# Designing a minibinder against a glutathione peroxidase: contacts along two helices and a loop

The target is glutathione peroxidase from Caldimonas brevitalea, possibly a single domain of it. Glutathione peroxidases are enzymes that reduce peroxides.

Target sequence: MPDRLSIDPKSPHHIAAVFQHEVAIRFNGKERFDVEEYCISEGWIRVPAGKTLDRKGKPLMIKLKGKVEASYK

The binder is a 90-residue minibinder.

Starting binder sequence: SSSGSGLLSPEQFRKLKILLAEIKGQSEADQRDSLSETFRDHPEYFEDIVEALSEVGFSRRLVAEIAREAGVVEPAEAEAVLDRVFARNG

This is the structural model for those sequences.
């Protein structure tokens, strides 16, 4: 798994080949399903506050610090 | 609240508070890192973020320090927002 990964196709950290499989993200030992971006070495995830996009097309993204693990399912 | 200065929908604001409560359980260093990034990533949501932080129980002092470090609004504007929001906490 890459050290840093984003689901956003516009992100420089988007790696399309990774998303040919299901990805599991664990944060502080607990699997999460709301992760839009992670970094293992820096120890963070980015999570949207809601699915609704604002008028500028941007969700509110919150960075959470902790232990990140990523794997293929 | 009809004070509606923020751009967040009620759903977004509720979910923001849940995530901020998660941050509140972390070390102060991690809180500073996460919250300063949040302010910098979303300068247009400054007041909404401050309000959510107040509602989940962050201290005015910590929020003021982080807002200053993020530097997304003028110090006088940051203080005015903090005064307005934290007045409700007594």
């Amino acid at each position: 798994m890459p050290d840093r990964l984003s689901i956003d196709p516009k992100s420089p950290h988007h790696i399309a080949a990774v998303f040919q499989h299901e990805v599991a993200i664990r944060f502080n030992g607990k699997e999460r399903f709301d992760v839009e971006e992670y970094c293992i070495s820096e120890g963070w995830i980015r999570v949207p506050a809601g699915k609704t996009l604002d008028r500028k097309g941007k969700p509110l993204m919150i960075k959470l610090k902790g232990k990140v693990e990523a794997s293929y399912k | 609240s009809s004070s509606g200065s923020g751009l967040l929908s009620p759903e977004q604001f509720r979910k923001l508070k849940i995530l901020l409560a998660e941050i509140k359980g972390q070390s102060e260093a991690d809180q500073r890192d996460s919250l300063s990034e949040t302010f910098r990533d979303h300068p247009e949501y400054f007041e909404d973020i401050v309000e959510a932080l107040s509602e989940v129980g962050f201290s005015r002092r910590l929020v003021a320090e982080i807002a200053r470090e993020a530097g997304v609004v003028e110090p006088a504007e940051a203080e005015a927002v903090l005064d307005r929001v934290f007045a409700r906490n007594g």

Every structure and every outcome below is computed, not measured, and whether any of these designs binds is unknown.

The site combines two target strands, Arg46 to Pro48 and Met61 to Lys65, with nearby loops that include Arg32, Asp34 and the stretch from Ala49 to Leu60. It offers an apolar patch (Val47, Leu60, Ile62, Leu64), a cluster of positive charge (Arg32, Arg46, Lys63, Lys65) and a polar loop around Thr52 and Asp54. The binder meets it with helix 1, helix 2 and the loop that follows helix 2.

Each variant edits the parent sequence, meaning the best design so far. An edit is carried forward only if its variant is predicted to improve on that parent.

## Helix 1 and its neighbors

What happens with tryptophan in place of Leu19 and glutamate in place of Tyr45? Predicted affinity falls sharply, and the parent sequence stays as it was. In the parent, Leu19 on helix 1 packs against the target's Val47, Ala49 and Ile62, while Tyr45 in the loop packs against the target's Leu60. The model gives no trustworthy placement for the variant, so its new contacts can't be read. One plausible reason is that a charged glutamate suits apolar Leu60 poorly, though the much larger tryptophan may matter as well.

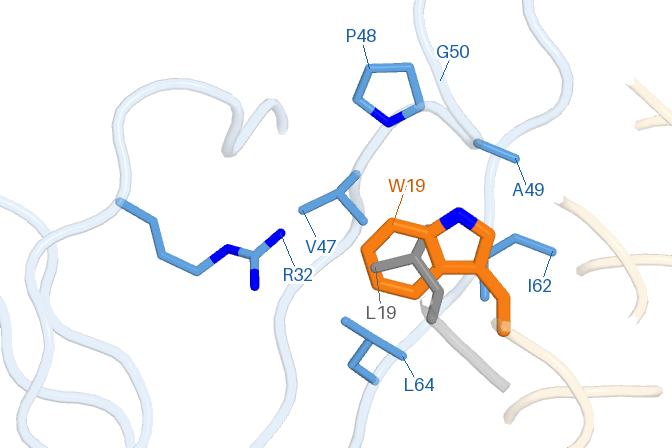
Tryptophan (orange) in place of Leu19 (gray), with target residues including Val47, Ala49 and Ile62 in blue. Here and below, any dashes link polar atoms that lie close in one sampled model; the text counts only contacts that most of the models share.

Can helix 1 take leucine in place of Lys15 while isoleucine stands in place of Gln26? The variant is inferior by the score, so neither edit is kept. Leu15 still packs against the target's Ala49, as Lys15 does. Ile26 keeps its packing on the target's Lys65, but the side-chain hydrogen bond from Gln26 to that residue's backbone is gone. Tyr45 gains packing on the target's Asp54. The lost hydrogen bond may explain the fall, since isoleucine's side chain cannot form one.

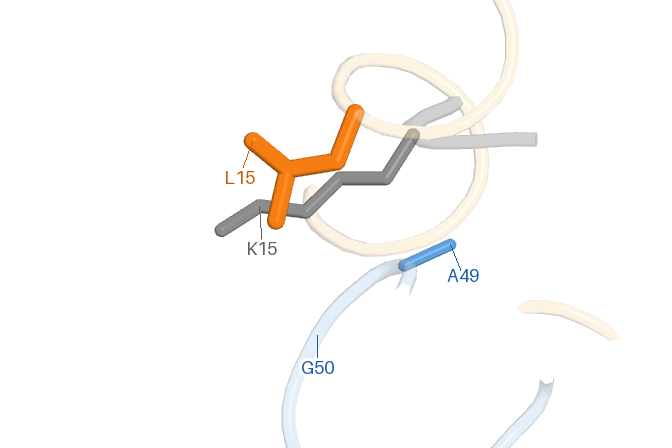
Leucine in place of Lys15, beside the target's Ala49 and Gly50.

How does the interface respond to serine in place of Glu11, asparagine in place of Leu16 and aspartate in place of Ser34? This trio is computed to be strongly unfavorable, and the parent sequence is retained. Before the edits, Glu11 hydrogen-bonds to the target's Thr52, Leu16 packs against the target's Leu60 and Ile62, and Ser34 on helix 2 hydrogen-bonds to the backbone of the target's Lys63. The variant has no reliable predicted pose. Polar asparagine is a likely poor match for the apolar pair under Leu16, but the edits are not separated.

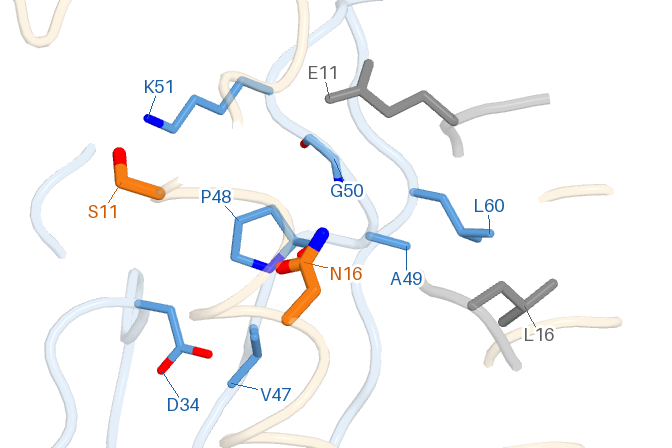
Asparagine in place of Leu16 and serine in place of Glu11, laid onto the earlier design's pose near the target's Ala49, Lys51 and Leu60.

What do leucine in place of Glu11, phenylalanine in place of Ile23 and arginine in place of Gln26 do together? They underperform badly in silico, and none is carried forward. The parent has Glu11 hydrogen-bonded to the target's Thr52, Ile23 packed on the target's Leu64, and Gln26 both packed on the target's Lys65 and hydrogen-bonded to its backbone. Again the model cannot place the variant with confidence. Arginine brings positive charge close to a lysine, which may contribute to the predicted loss.

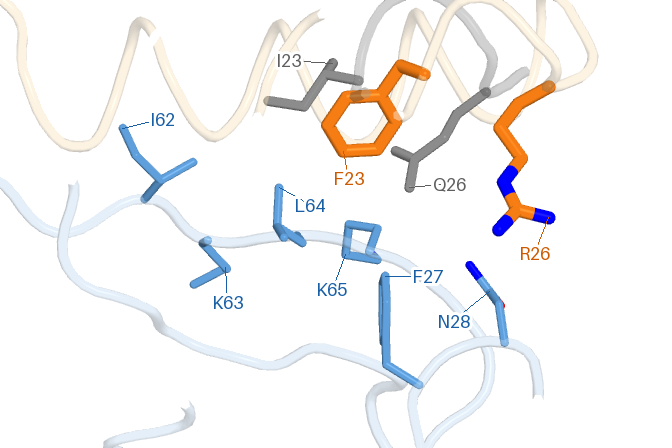
Phenylalanine in place of Ile23 and arginine in place of Gln26, near the target's Leu64 and Lys65.

## Around Leu64 and the lysine strand

Is there room for tyrosine in place of Ile23 and tyrosine in place of His42? The pair is predicted to be deleterious, so the parent sequence does not change. Locally the contacts look good: Tyr23 packs on the target's Leu64 and adds a hydrogen bond to the backbone of Lys63, while Tyr42 packs on the target's Leu60 and Met61 and keeps the hydrogen bond to Met61's backbone. Elsewhere, though, Asp30 loses its packing on the target's Lys65, Asp33 its salt bridge with Lys63, and Ser34 its hydrogen bond to Lys63's backbone. The added bulk may disturb helix 2.

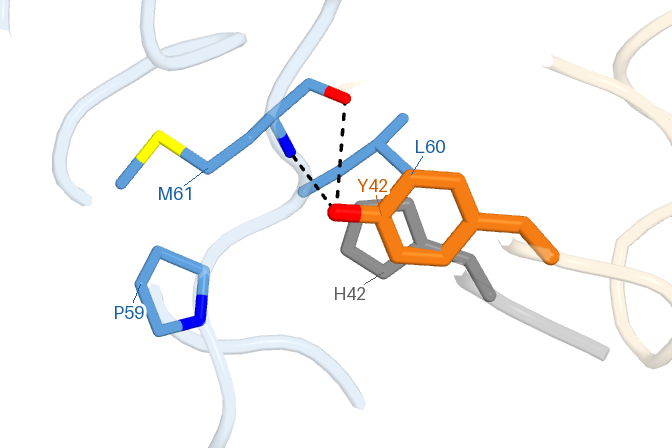
Tyrosine in place of His42, beside the target's Pro59, Leu60 and Met61.

What follows from valine in place of Glu22, glutamine in place of Ser34 and phenylalanine in place of Tyr45? Predicted affinity falls, and all three edits are dropped. Glu22's salt bridge with the target's Arg32 disappears, and Val22 packs on the target's Leu64 instead. Gln34 hydrogen-bonds to the backbone of Lys65 rather than that of Lys63, and packs on Leu64 and Lys65. Phe45 still packs on the target's Leu60. Asp33 loses its salt bridge with Lys63, and Glu37 its packing there. Giving up a negative charge opposite Arg32 is one likely cost.

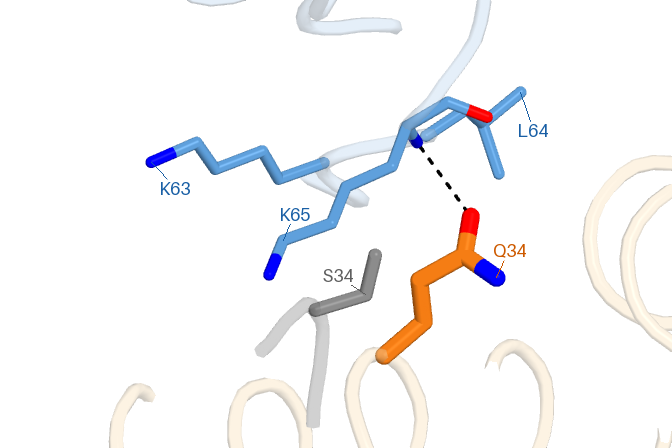
Glutamine in place of Ser34, beside the target's Lys63, Leu64 and Lys65.

## Helix 1 beside the Thr52 loop

Does it matter if valine sits in place of Gln12 and arginine in place of Lys15? The change is predicted to be neutral, so the parent sequence stands. Gln12's side-chain hydrogen bond to the backbone of the target's Thr52 is lost, and Val12 packs on the target's Ala49 instead. Arg15 packs on Ala49 just as Lys15 does. Glu22 gains packing on the target's Leu64, and Tyr45 on Asp54. Valine's apolar contact may roughly offset the lost hydrogen bond.

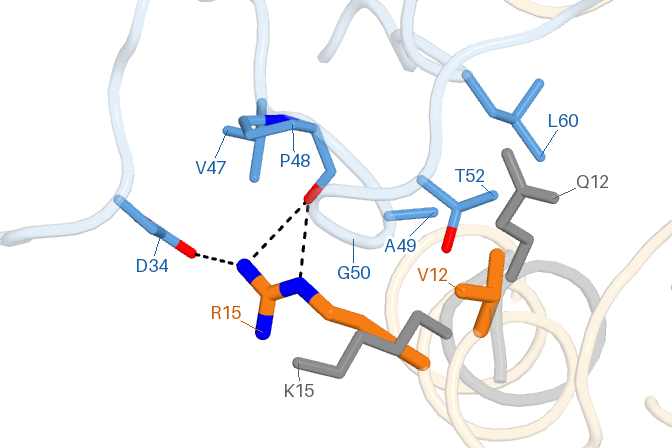
Arginine in place of Lys15 and valine in place of Gln12, near the target's Asp34, Ala49 and Thr52.

How does the design fare with phenylalanine in place of Leu16 and arginine in place of Glu37? It is inferior to its parent by the score, and the edits go no further. Phe16 packs on the same target residues as Leu16, Leu60 and Ile62. On helix 2, Glu37 has a salt bridge with the target's Arg46 and packs on Lys63, whereas Arg37 loses both and sits near Lys63 with a like charge. That charge reversal is the plainest candidate for the predicted loss, although phenylalanine is not cleared.

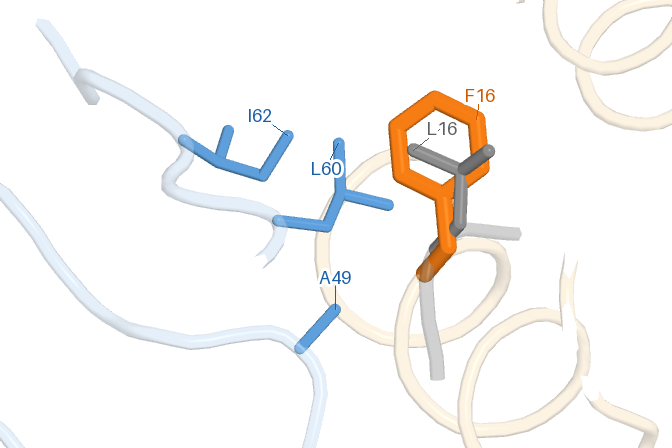
Phenylalanine in place of Leu16, beside the target's Ala49, Leu60 and Ile62.

Would aromatic residues serve here, with tyrosine in place of Glu11 and phenylalanine in place of Lys15? The combination is computed to be unfavorable, and the parent sequence remains in place. Tyr11 has no steady contact with the target, so Glu11's hydrogen bond to Thr52 is lost. Phe15 packs on the target's Ala49 and extends to Gly50. The missing polar link to Thr52 may outweigh phenylalanine's extra packing.

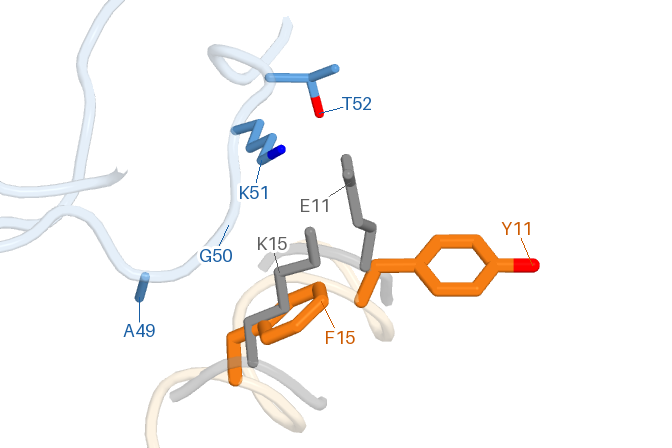
Phenylalanine in place of Lys15 and tyrosine in place of Glu11, near the target's Ala49, Gly50 and Thr52.

What changes with asparagine in place of Ser2 and glutamate in place of Gln12? Predicted affinity rises, and both edits join the parent sequence. Residue 2 has no steady target contact before or after. Glu12 keeps the hydrogen bond to the backbone of the target's Thr52, adds others to Thr52's side chain and Lys51's backbone, and packs on Gly50. Glu22, Ile23 and Glu44 also gain packing, on the target's Leu64, Ile62 and Asp54 respectively. Glutamate's fit with this polar loop is a reasonable explanation, though the pair is not tested apart.

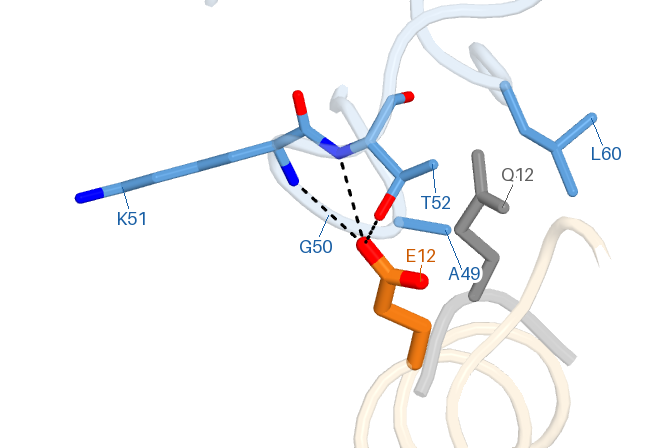
Glutamate in place of Gln12, beside the target's Gly50, Lys51 and Thr52.

## The binder loop facing Asp54 and Arg55

What do aspartate in place of Glu44 and phenylalanine in place of Tyr45 bring to the loop after helix 2? The variant outperforms its parent by a wide margin in silico, and both edits are adopted. Asp44 remains near the like-charged Asp54 of the target, but it now forms a salt bridge with Arg55, hydrogen-bonds to that residue's backbone and packs on it. Phe45 keeps its contact with the target's Leu60 and adds Thr52 and Asp54. Ile49 gains packing on Leu60 as Leu8 loses it, and Lys15 comes near like-charged Arg32. A fully apolar ring suits Leu60, which may help, but the credit cannot be divided.

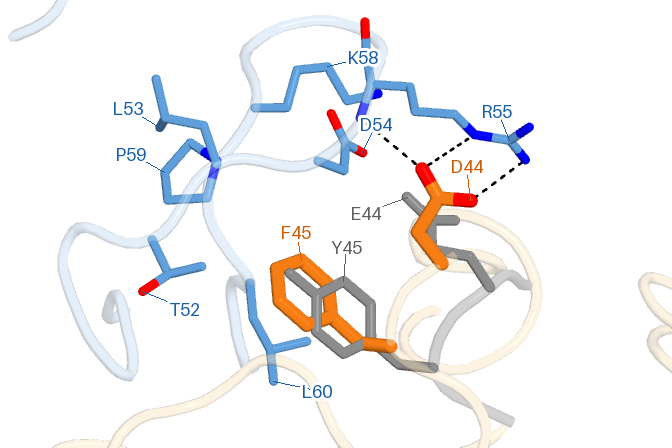
Phenylalanine in place of Tyr45 and aspartate in place of Glu44, near the target's Thr52, Asp54, Arg55 and Leu60.

## The apolar core, then the loop again

Can the interface absorb arginine in place of Leu8, lysine in place of Leu19 and glycine in place of Ser34? By the score it becomes far inferior, and the parent sequence is untouched. Lys19 still packs on the target's Val47, Ala49 and Ile62, and it gains a salt bridge with Asp34 and a hydrogen bond to Pro48's backbone. Meanwhile Lys15 loses its own salt bridge with Asp34 and its packing on Ala49. Gly34 no longer hydrogen-bonds to Lys63's backbone, and residue 8 touches the target only lightly throughout. A charged lysine among apolar neighbors is a likely burden.

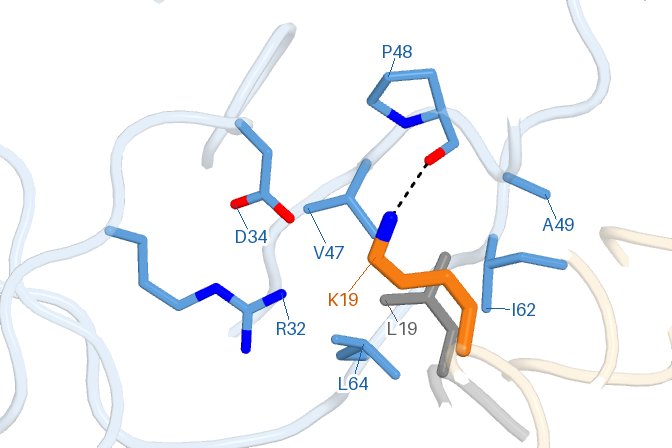
Lysine in place of Leu19, near the target's Asp34, Val47, Ala49 and Ile62.

Is the loop sensitive to asparagine in place of Asp41 and tyrosine in place of Asp44? The score barely moves, so the edits are predicted to be neutral and are not taken up. Asp41 makes only a slight contact with the target's Lys58, and Asn41 makes none that lasts. Tyr44 gives up the salt bridge and hydrogen bond to Arg55 but still packs on the target's Asp54 and Arg55. Phe45 loses its packing on Asp54. Removing the like charge near Asp54 may compensate for the lost salt bridge.

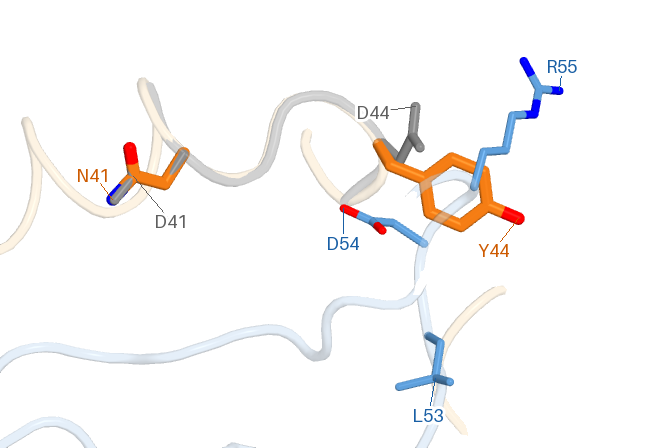
Tyrosine in place of Asp44 and asparagine in place of Asp41, near the target's Leu53, Asp54 and Arg55.

What if the apolar residues are reshaped, with tyrosine in place of Leu7, phenylalanine in place of Leu16 and methionine in place of Leu19? Predicted affinity drops steeply, and the parent sequence is kept. Yet Phe16 and Met19 pack on the same target residues as the leucines they replace, and Tyr7 gains packing on Thr52 and Asp54. Phe45 loses its contact with Thr52, a small change beside so large a fall. The contacts do not explain this result.

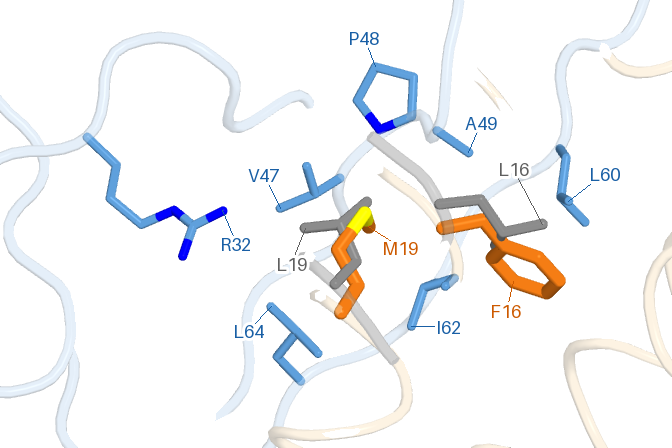
Methionine in place of Leu19 and phenylalanine in place of Leu16, near the target's Val47, Ala49, Leu60 and Ile62.

## Position 12 and the lysine strand

How do phenylalanine in place of Glu12 and histidine in place of Leu20 score? They are predicted to be strongly deleterious, and neither is carried forward. Phe12 packs broadly on the target's Ala49, Gly50, Thr52 and Leu60, but Glu12's hydrogen bonds to Lys51 and Thr52 are gone. His20 touches the target's Ile62 only lightly, as Leu20 does. Phenylalanine's side chain cannot replace those hydrogen bonds, which may be the main cost, though histidine's share is unknown.

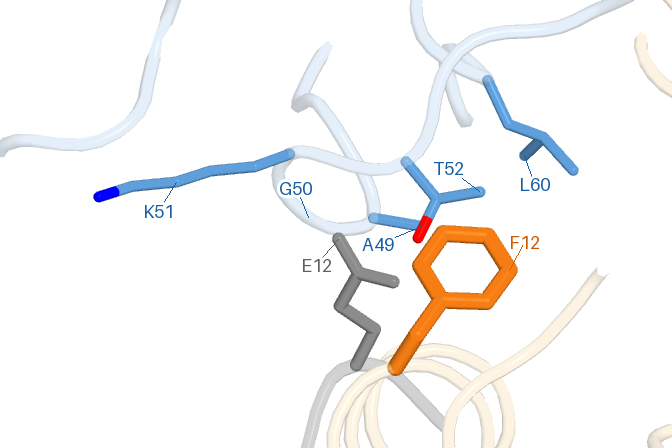
Phenylalanine in place of Glu12, beside the target's Ala49, Gly50, Lys51, Thr52 and Leu60.

What is the effect of valine in place of Ile23, glutamate in place of Asp33 and alanine in place of Thr38? The trio is computed to be favorable, and all three edits enter the parent sequence. Glu33 keeps Asp33's salt bridges with the target's Lys63 and Lys65 and adds packing on both. Val23 and Ala38 touch the target more lightly than the residues they replace. Glutamate's longer acidic side chain may suit the lysines better, but no variant isolates it.

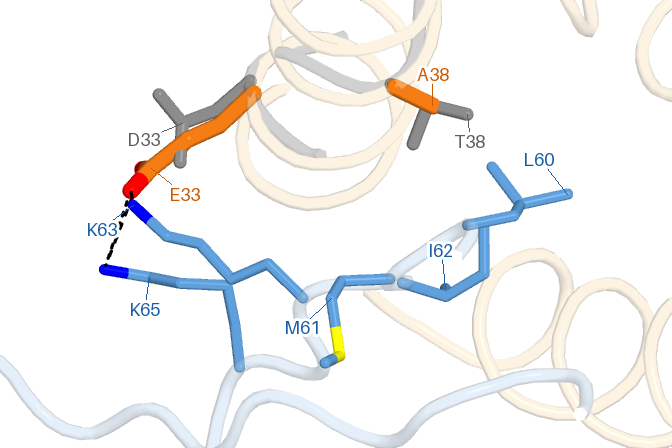
Glutamate in place of Asp33 and alanine in place of Thr38, near the target's Ile62, Lys63 and Lys65.

This last parent sequence is the best design overall, with a predicted affinity far above that of the starting binder.

Final binder sequence: SNSGSGLLSPEEFRKLKILLAEVKGQSEADQRESLSEAFRDHPDFFEDIVEALSEVGFSRRLVAEIAREAGVVEPAEAEAVLDRVFARNG

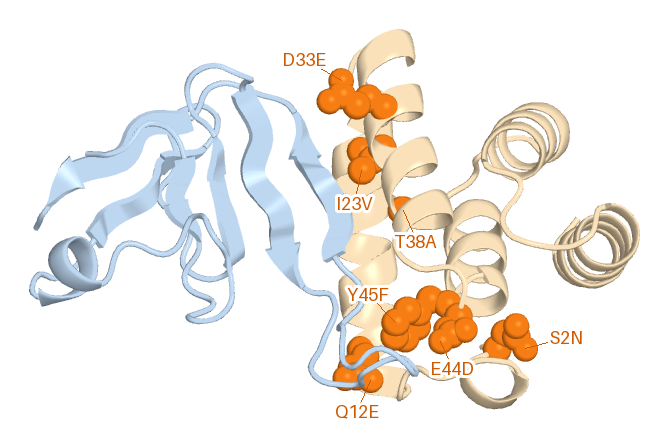
The whole final complex, with the target in pale blue, the binder in pale orange, and the side chains that differ from the start as orange spheres.

## What this target wants from a binder

The predictions favor leucine at positions 16 and 19, where helix 1 meets the target's Val47, Leu60 and Ile62. Every replacement tried there, whether polar, charged, aromatic or merely reshaped, belongs to a losing variant, though always alongside other edits.

Near Thr52, they favor glutamate at position 12. Valine is neutral against the original glutamine, while phenylalanine appears in a steep loss against glutamate. Lysine at 15 suits Ala49 and Asp34, and arginine looks tolerable.

The positive cluster calls for acids: Glu22 toward Arg32, Glu33 toward Lys63 and Lys65, and Glu37 toward Arg46 and Lys63. Losing or reversing charge at 22 or 37 coincides with predicted losses. Small Ser34 and polar Gln26 reach the strand's backbone, and no substitute at either position appears in an improved variant.

In the loop, phenylalanine at 45 suits Leu60 within a winning pair, though it also appears in a losing trio. Position 44 seems flexible, since aspartate and tyrosine score alike in their tested contexts. Position 23 accepts valine, while larger aromatics there accompany losses.

The features to avoid are positive charge near the lysines, polar or charged residues in the leucine core, and packing gained at the expense of hydrogen bonds. Because most edits are tested in groups, these remain predicted preferences, not proven rules.